# Substitutions in a minibinder against ribosomal protein S27e

The surface covered by this binder ran across several strands of the target, the neighbouring loops, a short helical segment and the amino terminus. It was rich in arginine and lysine, with tyrosine and histidine rings set among the charges. The target was the 30S ribosomal protein S27e from Candidatus Thermoplasmatota, or possibly one domain of it.

Target sequence: MRRRTLDIRCSECGKLIFKYVKYGDGNLVKCHKDRILKDHSEKENRDVKCNCGNVIGKDRPHIIKMKGHAVTVE

The starting design was an 87-residue minibinder that met this surface mainly through its second and third helices.

Starting sequence: SHKRAIRQLKKLARKLRRDKNMTSDQAFALRKSFVKYIDILHAILLRLQATGGDPKAIREIMRQGSIHIRLLNAADNRLARIEDAMD

A model of the two together, with the target as the first chain:
């Protein structure tokens, strides 16, 4: 059984963007908004961004579609 | 009952996979039951591990957790496909 709390950080500046609960193994292709414990992101139009300006994903109604290369996962 | 809860969760997983007209809000609502059950199992697992609980009980909780995480992942993938199709 795999349930983990992850730190999702900006690949450009290293700031924490999300604390996130992940169920199961595999890569973080999407973030489910109801599993975000802490949210330090900013939204501009349909972009989800670090406060440094780095775009880290696309906003959807219940998920964020991640740009995998824009973040590091710990 | 435990058996009734499992049967309902399996029924919800089948509906989520098969209903082609489901909205993202409907998919989101359906998968919350899987998350709730998995979190309950996880809390039980942590308690058993912290108190040196019966290894057989730990193994069974881990087995049930893994089964329901696979069902949750299927539901999550459905939700993602619905929201990707919104463009």
């Amino acid at each position: 059984m795999r349930r983990r709390t992850l730190d999702i950080r900006c690949s450009e500046c290293g700031k924490l963007i999300f604390k996130y609960v992940k169920y199961g193994d595999g890569n973080l292709v999407k973030c489910h908004k109801d599993r975000i414990l802490k949210d330090h992101s900013e939204k501009e139009n349909r972009d989800v961004k670090c406060n440094c300006g780095n775009v880290i994903g696309k906003d959807r109604p219940h998920i964020i579609k991640m740009k995998g290369h824009a973040v590091t996962v710990e | 009952s435990h058996k009734r809860a499992i049967r309902q969760l399996k029924k919800l997983a089948r509906k989520l996979r098969r209903d082609k007209n489901m909205t993202s809000d409907q998919a989101f609502a359906l998968r919350k039951s899987f998350v709730k059950y998995i979190d309950i199992l996880h809390a039980i697992l942590l308690r058993l591990q912290a108190t040196g609980g019966d290894p057989k009980a730990i193994r069974e909780i881990m087995r049930q957790g893994s089964i329901h995480i696979r069902l949750l992942n299927a539901a999550d993938n459905r939700l993602a496909r619905i929201e990707d199709a919104m463009d």

Every structure and binding effect described here was computed, not measured. In each round, substitutions were made in the current lead, the best design up to that point, and the variant was compared with it.

## Round 1: Arg31Pro

Proline replaced binder Arg31 in helix 2. The arginine had packed against and hydrogen-bonded to target His32 and formed a salt bridge with target Asp34, but it also lay near the like charge of target Arg35. Following Arg31Pro, predicted binding to the target was enhanced, and the variant became the current lead.

Pro31 only grazed target Arg35, and binder Glu83 stopped packing against target Ile63. Relief of charge repulsion may have outweighed both the lost contacts and the usual cost of proline in a helix.

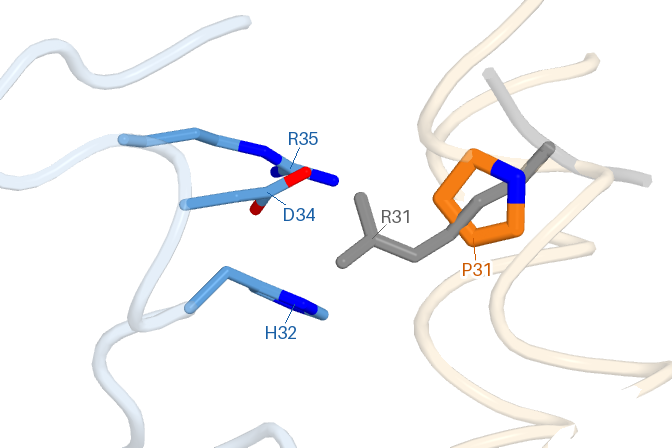
Arg31Pro is shown with the old side chain in gray, the new one in orange, and target His32, Asp34 and Arg35 in blue. The close-ups each come from a single predicted structure, whose polar contacts are dashed; the discussion ignores those that don't recur across predictions.

## Round 2: Asn73Tyr

Binder Asn73 in helix 3, which only brushed target Tyr23 and Gly24, became tyrosine. With Asn73Tyr, the modelled association with the target seemed to deteriorate sharply, and the substitution was dropped.

The variant could not be placed reliably on the target, so its contacts were unknown. There may have been too little room for an aromatic ring.

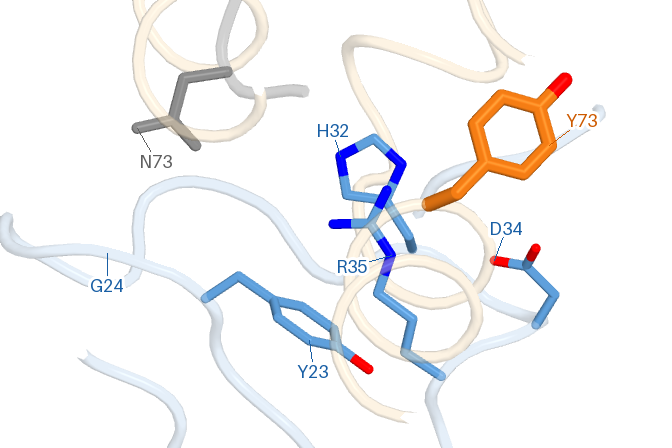
Asn73Tyr is laid onto the earlier design's pose, beside target Tyr23, Gly24, His32, Asp34 and Arg35.

## Round 3: Val35Leu, Asn73Tyr and Asp76Pro

Asn73Tyr was combined with Val35Leu in helix 2 and Asp76Pro in helix 3. Binder Val35 had rested on target Tyr23, while binder Asp76 had packed against target His32 and formed a salt bridge with target Arg35. The variant behaved as a severely compromised binder in the prediction and was set aside.

Again, no dependable binding arrangement emerged. Proline removed a charge and could have distorted helix 3, but Asn73Tyr alone had produced a similar result, so the effects of the other substitutions could not be separated.

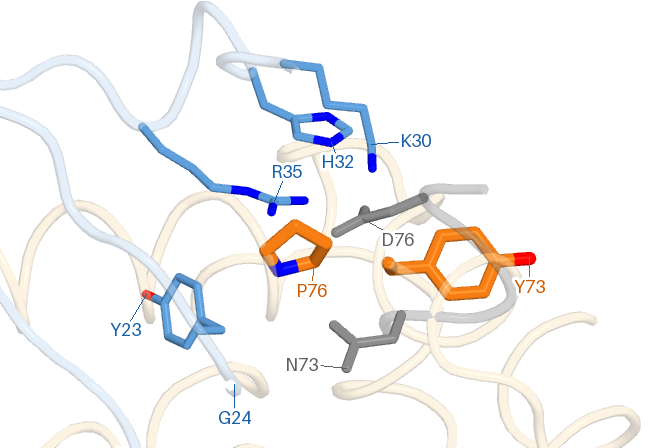
Asp76Pro and Asn73Tyr are laid onto the earlier design's pose, near target Tyr23, Gly24, Lys30, His32 and Arg35.

## Round 4: His42Tyr

Tyrosine replaced binder His42, a helix 2 residue that lay against target Met1 and Arg3. The His42Tyr variant was predicted to perform better against the target than the current lead, and it took over that role.

Tyr42 kept the same partners. Its larger ring probably covered the methionine and the aliphatic part of the arginine more fully.

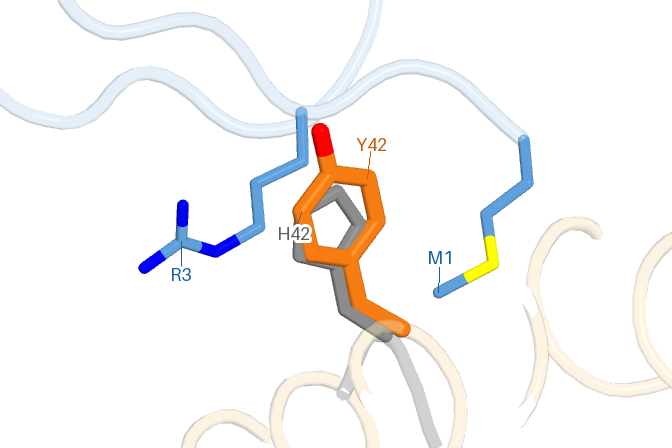
His42Tyr is shown with target Met1 and Arg3.

## Round 5: Val35Thr

Binder Val35, packed against target Tyr23, became threonine. Following Val35Thr, computed binding was reduced, and the current lead kept its valine.

Thr35 still met the ring. Elsewhere, binder Leu79 gained contact with target Ile63, and binder Asp84 formed a salt bridge with target Arg60. These gains did not explain the decline. Exchanging a methyl group for a hydroxyl may have carried a cost in this particular sequence.

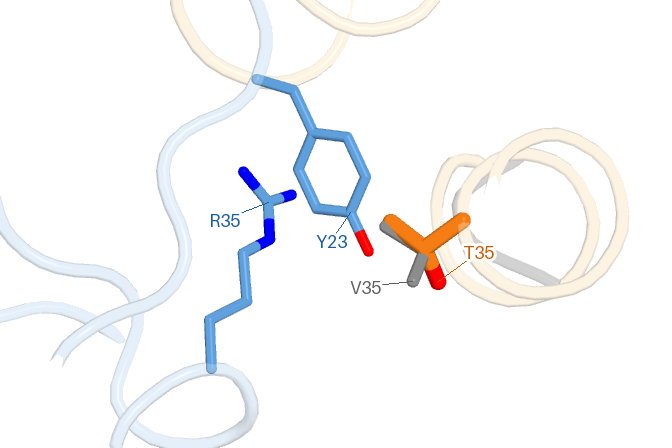
Val35Thr is shown with target Tyr23 and Arg35.

## Round 6: Val35Phe

The same binder valine beside target Tyr23 was next changed to phenylalanine. With Val35Phe, the predicted association seemed to deteriorate greatly, and the variant was discarded.

Phe35 reached target Arg35 as well as Tyr23. The wider contact did not help, possibly because the ring crowded a space suited to a small side chain.

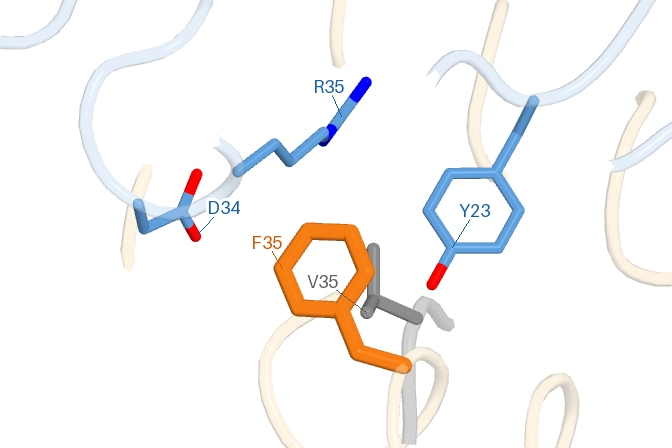
Val35Phe is shown with target Tyr23, Asp34 and Arg35.

## Round 7: Asp39Met

Methionine replaced binder Asp39 in helix 2, which had formed a salt bridge with target Arg3 and a hydrogen bond to target Tyr23. Variant Asp39Met behaved as a badly compromised binder in the model and was not retained.

Met39 found no stable partner, and the losses spread along the binder. Ile38 left target Tyr23, Tyr42 left target Arg3, and Ser66 lost its hydrogen bond to the backbone of target Met1. The carboxylate appeared to anchor this whole end of the interface.

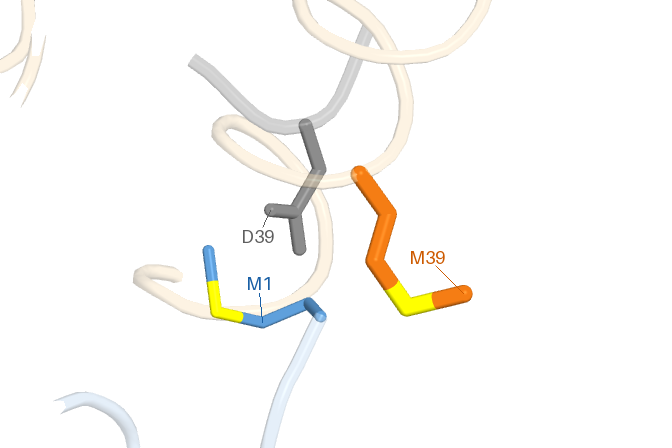
Asp39Met is shown near target Met1, with the old binder laid onto the new pose.

## Round 8: Glu83Trp

Binder Glu83 in helix 3 became tryptophan. The glutamate had lain along target Arg60, Pro61, His62 and Ile63, hydrogen-bonding to the His62 side chain and to the backbone of His62 and Ile63. The Glu83Trp variant was predicted to perform worse than the current lead, which stayed in place.

Trp83 packed against target Pro61 and His62 but made no hydrogen bonds. Binder Ser66 also lost its bond to target Met1, and binder Asp87 its salt bridge with target Arg46. Bulk apparently could not replace the glutamate's polar interactions.

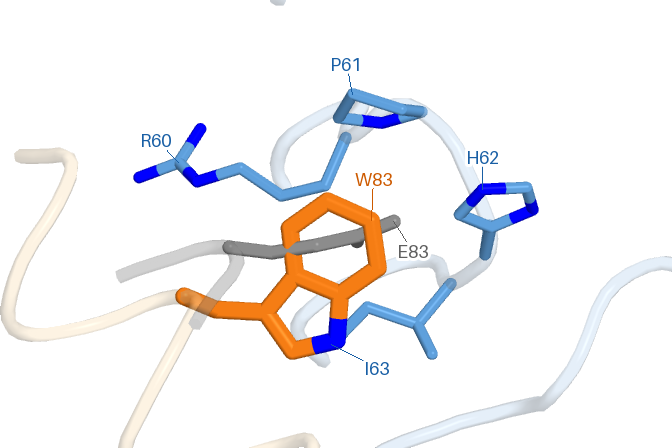
Glu83Trp is shown with target Arg60, Pro61, His62 and Ile63.

## Round 9: Asp76Tyr

Tyrosine replaced binder Asp76, the neighbour of target His32 and salt-bridge partner of target Arg35. Following Asp76Tyr, predicted binding was greatly reduced, so aspartate was kept.

Tyr76 packed against target His32, Asp34 and Arg35 and hydrogen-bonded to Asp34 and Arg35. Binder Glu83 gained a backbone hydrogen bond to target Arg60 and binder Asp84 reached target Lys65, while binder Leu72 lost contact with target Arg35. The charge pair probably mattered more than all the added contacts.

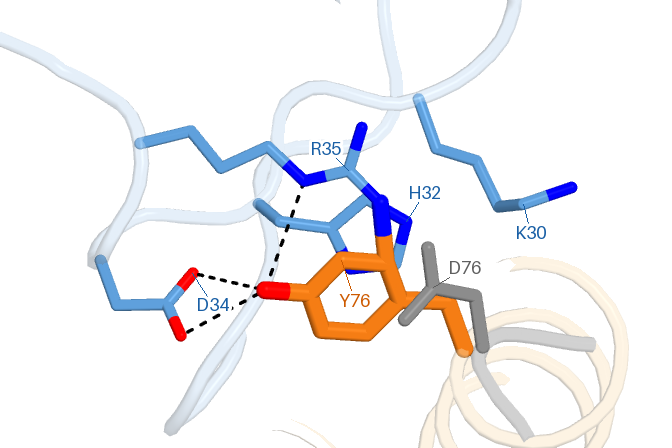
Asp76Tyr is shown with target Lys30, His32, Asp34 and Arg35.

## Round 10: Val35Thr, Met62Lys and Gln64Asn

Val35Thr returned, together with Met62Lys and Gln64Asn in helix 3. In the binder, Val35 had rested on target Tyr23, Met62 had grazed target Met1, and Gln64 had made no lasting contact. With these substitutions, the computed association seemed to improve, and all three passed into the current lead.

Each new residue kept the contact pattern of its predecessor. Binder Asp84 gained a salt bridge with target Arg60, but it had also done so when Val35Thr alone was unfavorable. The contacts therefore left the gain unexplained, and no single substitution could be credited.

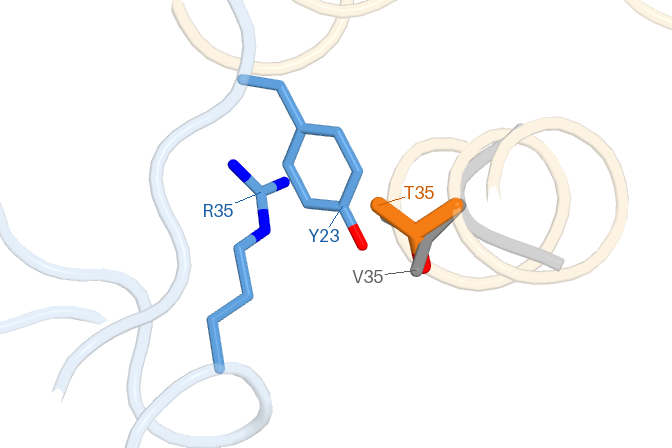
Val35Thr is shown beside target Tyr23 and Arg35.

## Round 11: Glu83Leu

Leucine replaced binder Glu83, which now packed against target Pro61 and His62 and hydrogen-bonded to that histidine's side chain and backbone. Variant Glu83Leu behaved as a compromised binder in the prediction and was dropped.

Leu83 touched target Pro61 and Ile63 and made a backbone hydrogen bond to target Arg60. Binder Asp25 and Phe28 gained contacts with target His62 and Asp34, respectively. However, binder Asn77 lost its hydrogen bond to target Lys30, and salt bridges broke between binder Asp84 and target Arg60 and between binder Asp87 and target Arg46. The glutamate seemed to support a wider polar network.

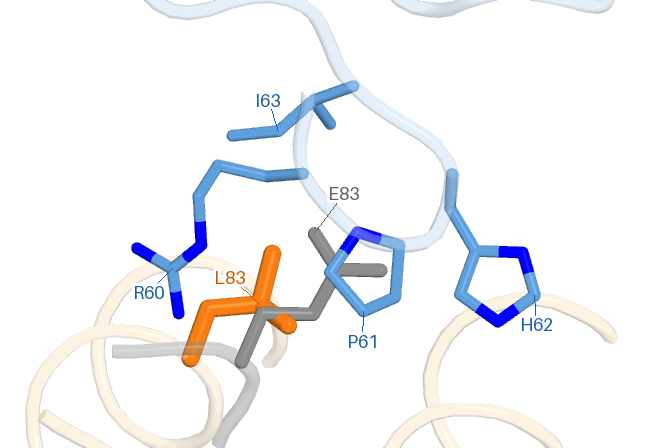
Glu83Leu is shown with target Arg60, Pro61, His62 and Ile63.

## Round 12: Glu83Lys

Lysine reversed the charge of binder Glu83, the hydrogen-bond partner of target His62. The Glu83Lys variant was predicted to perform far worse than the current lead and was rejected.

Lys83 only skimmed target Pro61 and His62. Binder Asn77 and Ala80 parted from target Lys30, and binder Asp84 from target Arg60. Repulsion from this basic surface probably compounded the loss of hydrogen bonds.

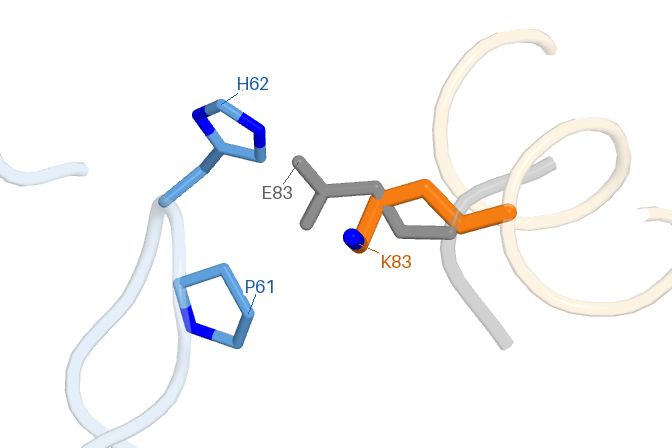
Glu83Lys is shown near target Pro61 and His62, with the old binder laid onto the new pose.

## Round 13: Leu79Phe

Binder Leu79 in helix 3, which leaned on target His62, became phenylalanine. Following Leu79Phe, modelled binding was reduced, and leucine was retained.

Phe79 made no persistent contact with the target. The rigid ring may have been unable to settle where the branched leucine had fitted.

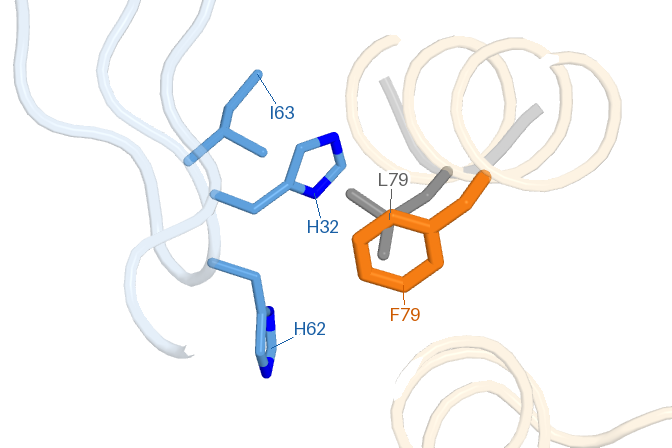
Leu79Phe is shown with target His32, His62 and Ile63.

## Round 14: Leu41Ala, Lys62Arg and Glu83Ala

Binder Leu41 in helix 2 and Lys62 in helix 3, both in glancing contact with target Met1, became alanine and arginine. Binder Glu83, bonded to target His62, also became alanine. With these substitutions, the predicted association seemed to deteriorate steeply, and none was kept.

Ala41 and Arg62 both packed against target Met1, whereas Ala83 scarcely reached target Pro61. Binder Ser24 and Asp25 gained hydrogen bonds to target His62 and binder Phe28 met target Ile63, but binder Asn77 lost its bond to target Lys30. Removal of the glutamate was a plausible contributor, although this round did not isolate it.

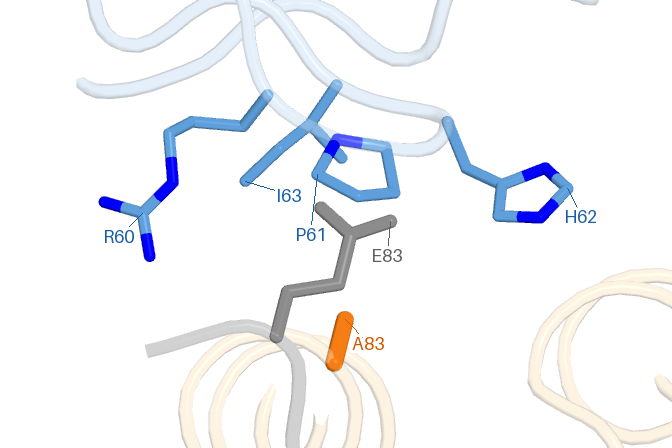
Glu83Ala is shown with target Arg60, Pro61, His62 and Ile63.

## Round 15: Phe28Tyr

Tyrosine replaced binder Phe28, a helix 2 residue lying against target His62. Variant Phe28Tyr behaved as a severely compromised binder in the model and was set aside.

Tyr28 kept that contact and added packing and a hydrogen bond with target Asp34. Binder Asp25 bonded to target His62 and binder Leu79 met target Ile63, while target Arg60 lost its salt bridge with binder Asp84 and its packing against binder Asp87. These exchanges did not clearly explain so large a decline, though the hydroxyl may have shifted the binder unfavorably.

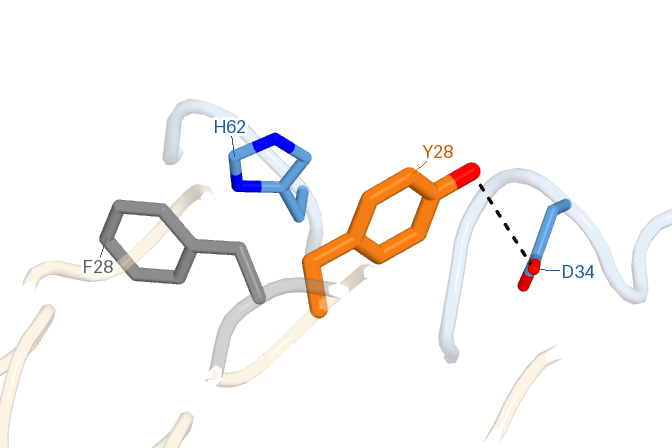
Phe28Tyr is shown with target Asp34 and His62.

## Round 16: Thr35Val, Ser66Asn and Glu83Leu

This round combined Thr35Val, Ser66Asn and Glu83Leu. In the binder, Thr35 had touched target Tyr23, Ser66 in helix 3 had bonded to the backbone of target Met1, and Glu83 had bonded to target His62. The variant was predicted to perform far worse than the current lead and was discarded.

Val35 and Asn66 preserved the old contacts, and Leu83 sat as it had in round 11. Binder Phe28 reached target Asp34, but binder Asp87 lost its salt bridge with target Arg46 and its packing against target Arg60. The decline exceeded that of Glu83Leu alone, suggesting an added cost from one or both of the other substitutions.

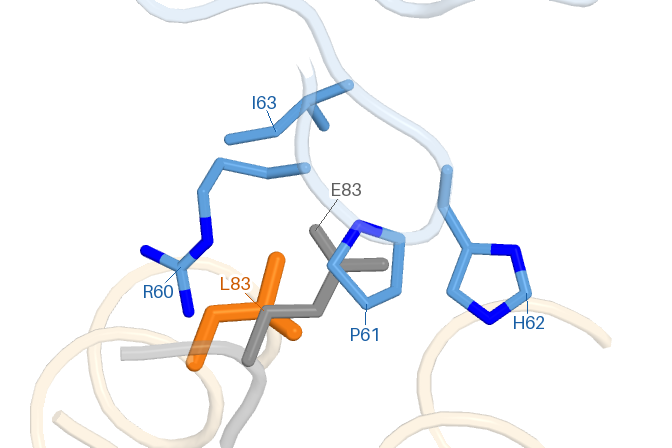
Glu83Leu is shown beside target Arg60, Pro61, His62 and Ile63.

## Round 17: Asp87Tyr

Tyrosine replaced the binder's terminal Asp87, which had formed salt bridges with target Arg46 and Arg60. Following Asp87Tyr, predicted binding was essentially unaltered, and the current lead was retained.

Tyr87 packed against both arginines and target Pro61. Aromatic rings can interact favorably with arginine, which may have offset the lost charge pairs.

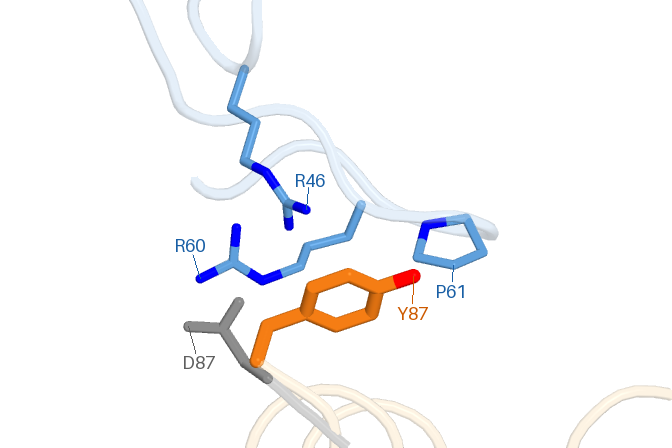
Asp87Tyr is shown with target Arg46, Arg60 and Pro61.

## Round 18: Thr35Asn

Binder Thr35, resting on target Tyr23, became asparagine. With Thr35Asn, the computed association seemed to deteriorate greatly, and threonine stayed.

Asn35 still touched the ring, so the contacts offered no explanation. Taken with Val35Phe, the result suggested a preference for the compact, beta-branched shape shared by valine and threonine.

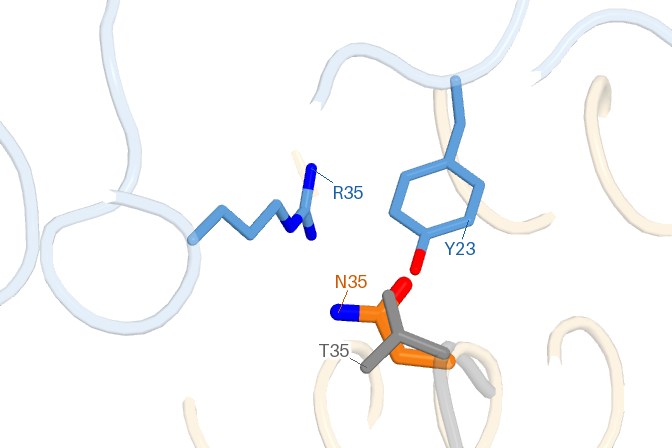
Thr35Asn is shown with target Tyr23 and Arg35.

## The design carrying Arg31Pro, Val35Thr, His42Tyr, Met62Lys and Gln64Asn

The best design overall was the one reached in round 10. It was predicted to bind far better than the starting design, and its interface was modelled with confidence.

Final sequence: SHKRAIRQLKKLARKLRRDKNMTSDQAFALPKSFTKYIDILYAILLRLQATGGDPKAIREIKRNGSIHIRLLNAADNRLARIEDAMD

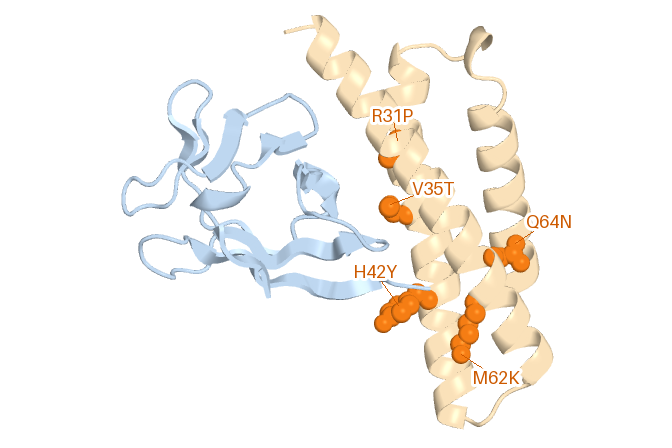
The whole final complex is shown with the target in pale blue, the binder in pale orange, and the side chains that differ from the start as orange spheres.

## What this target wants from a binder

The predictions favored acidic side chains at three binder positions: Asp39 against target Arg3 and Tyr23, Asp76 against target Arg35, and Glu83 against target His62. Every variant that replaced one of them was predicted to bind less well. Binder Asp84 and Asp87 added salt bridges to the basic patch of target Arg46, Arg60 and Lys65, although position 87 also accepted tyrosine.

Around these charges, the predictions favored closely fitted packing. On the binder, this meant tyrosine at 42 against target Met1 and Arg3, phenylalanine at 28 and leucine at 79 against target His62, and a small beta-branched residue at 35 against target Tyr23. Threonine was favored there only in company with Lys62 and Asn64. Binder Ile38, Ile69 and Leu72 completed the packing around target Tyr23, while binder Ser66 and Asn77 hydrogen-bonded to target Met1 and Lys30, though none of these was varied alone.

The predictions disfavored positive charge at binder positions 31 and 83, both near target arginines, as well as the aromatic rings tried at 35, 73, 76, 79 and 83, asparagine at 35 and an added hydroxyl at 28. On this surface, matched charge and a close fit appeared to matter more than additional contacts.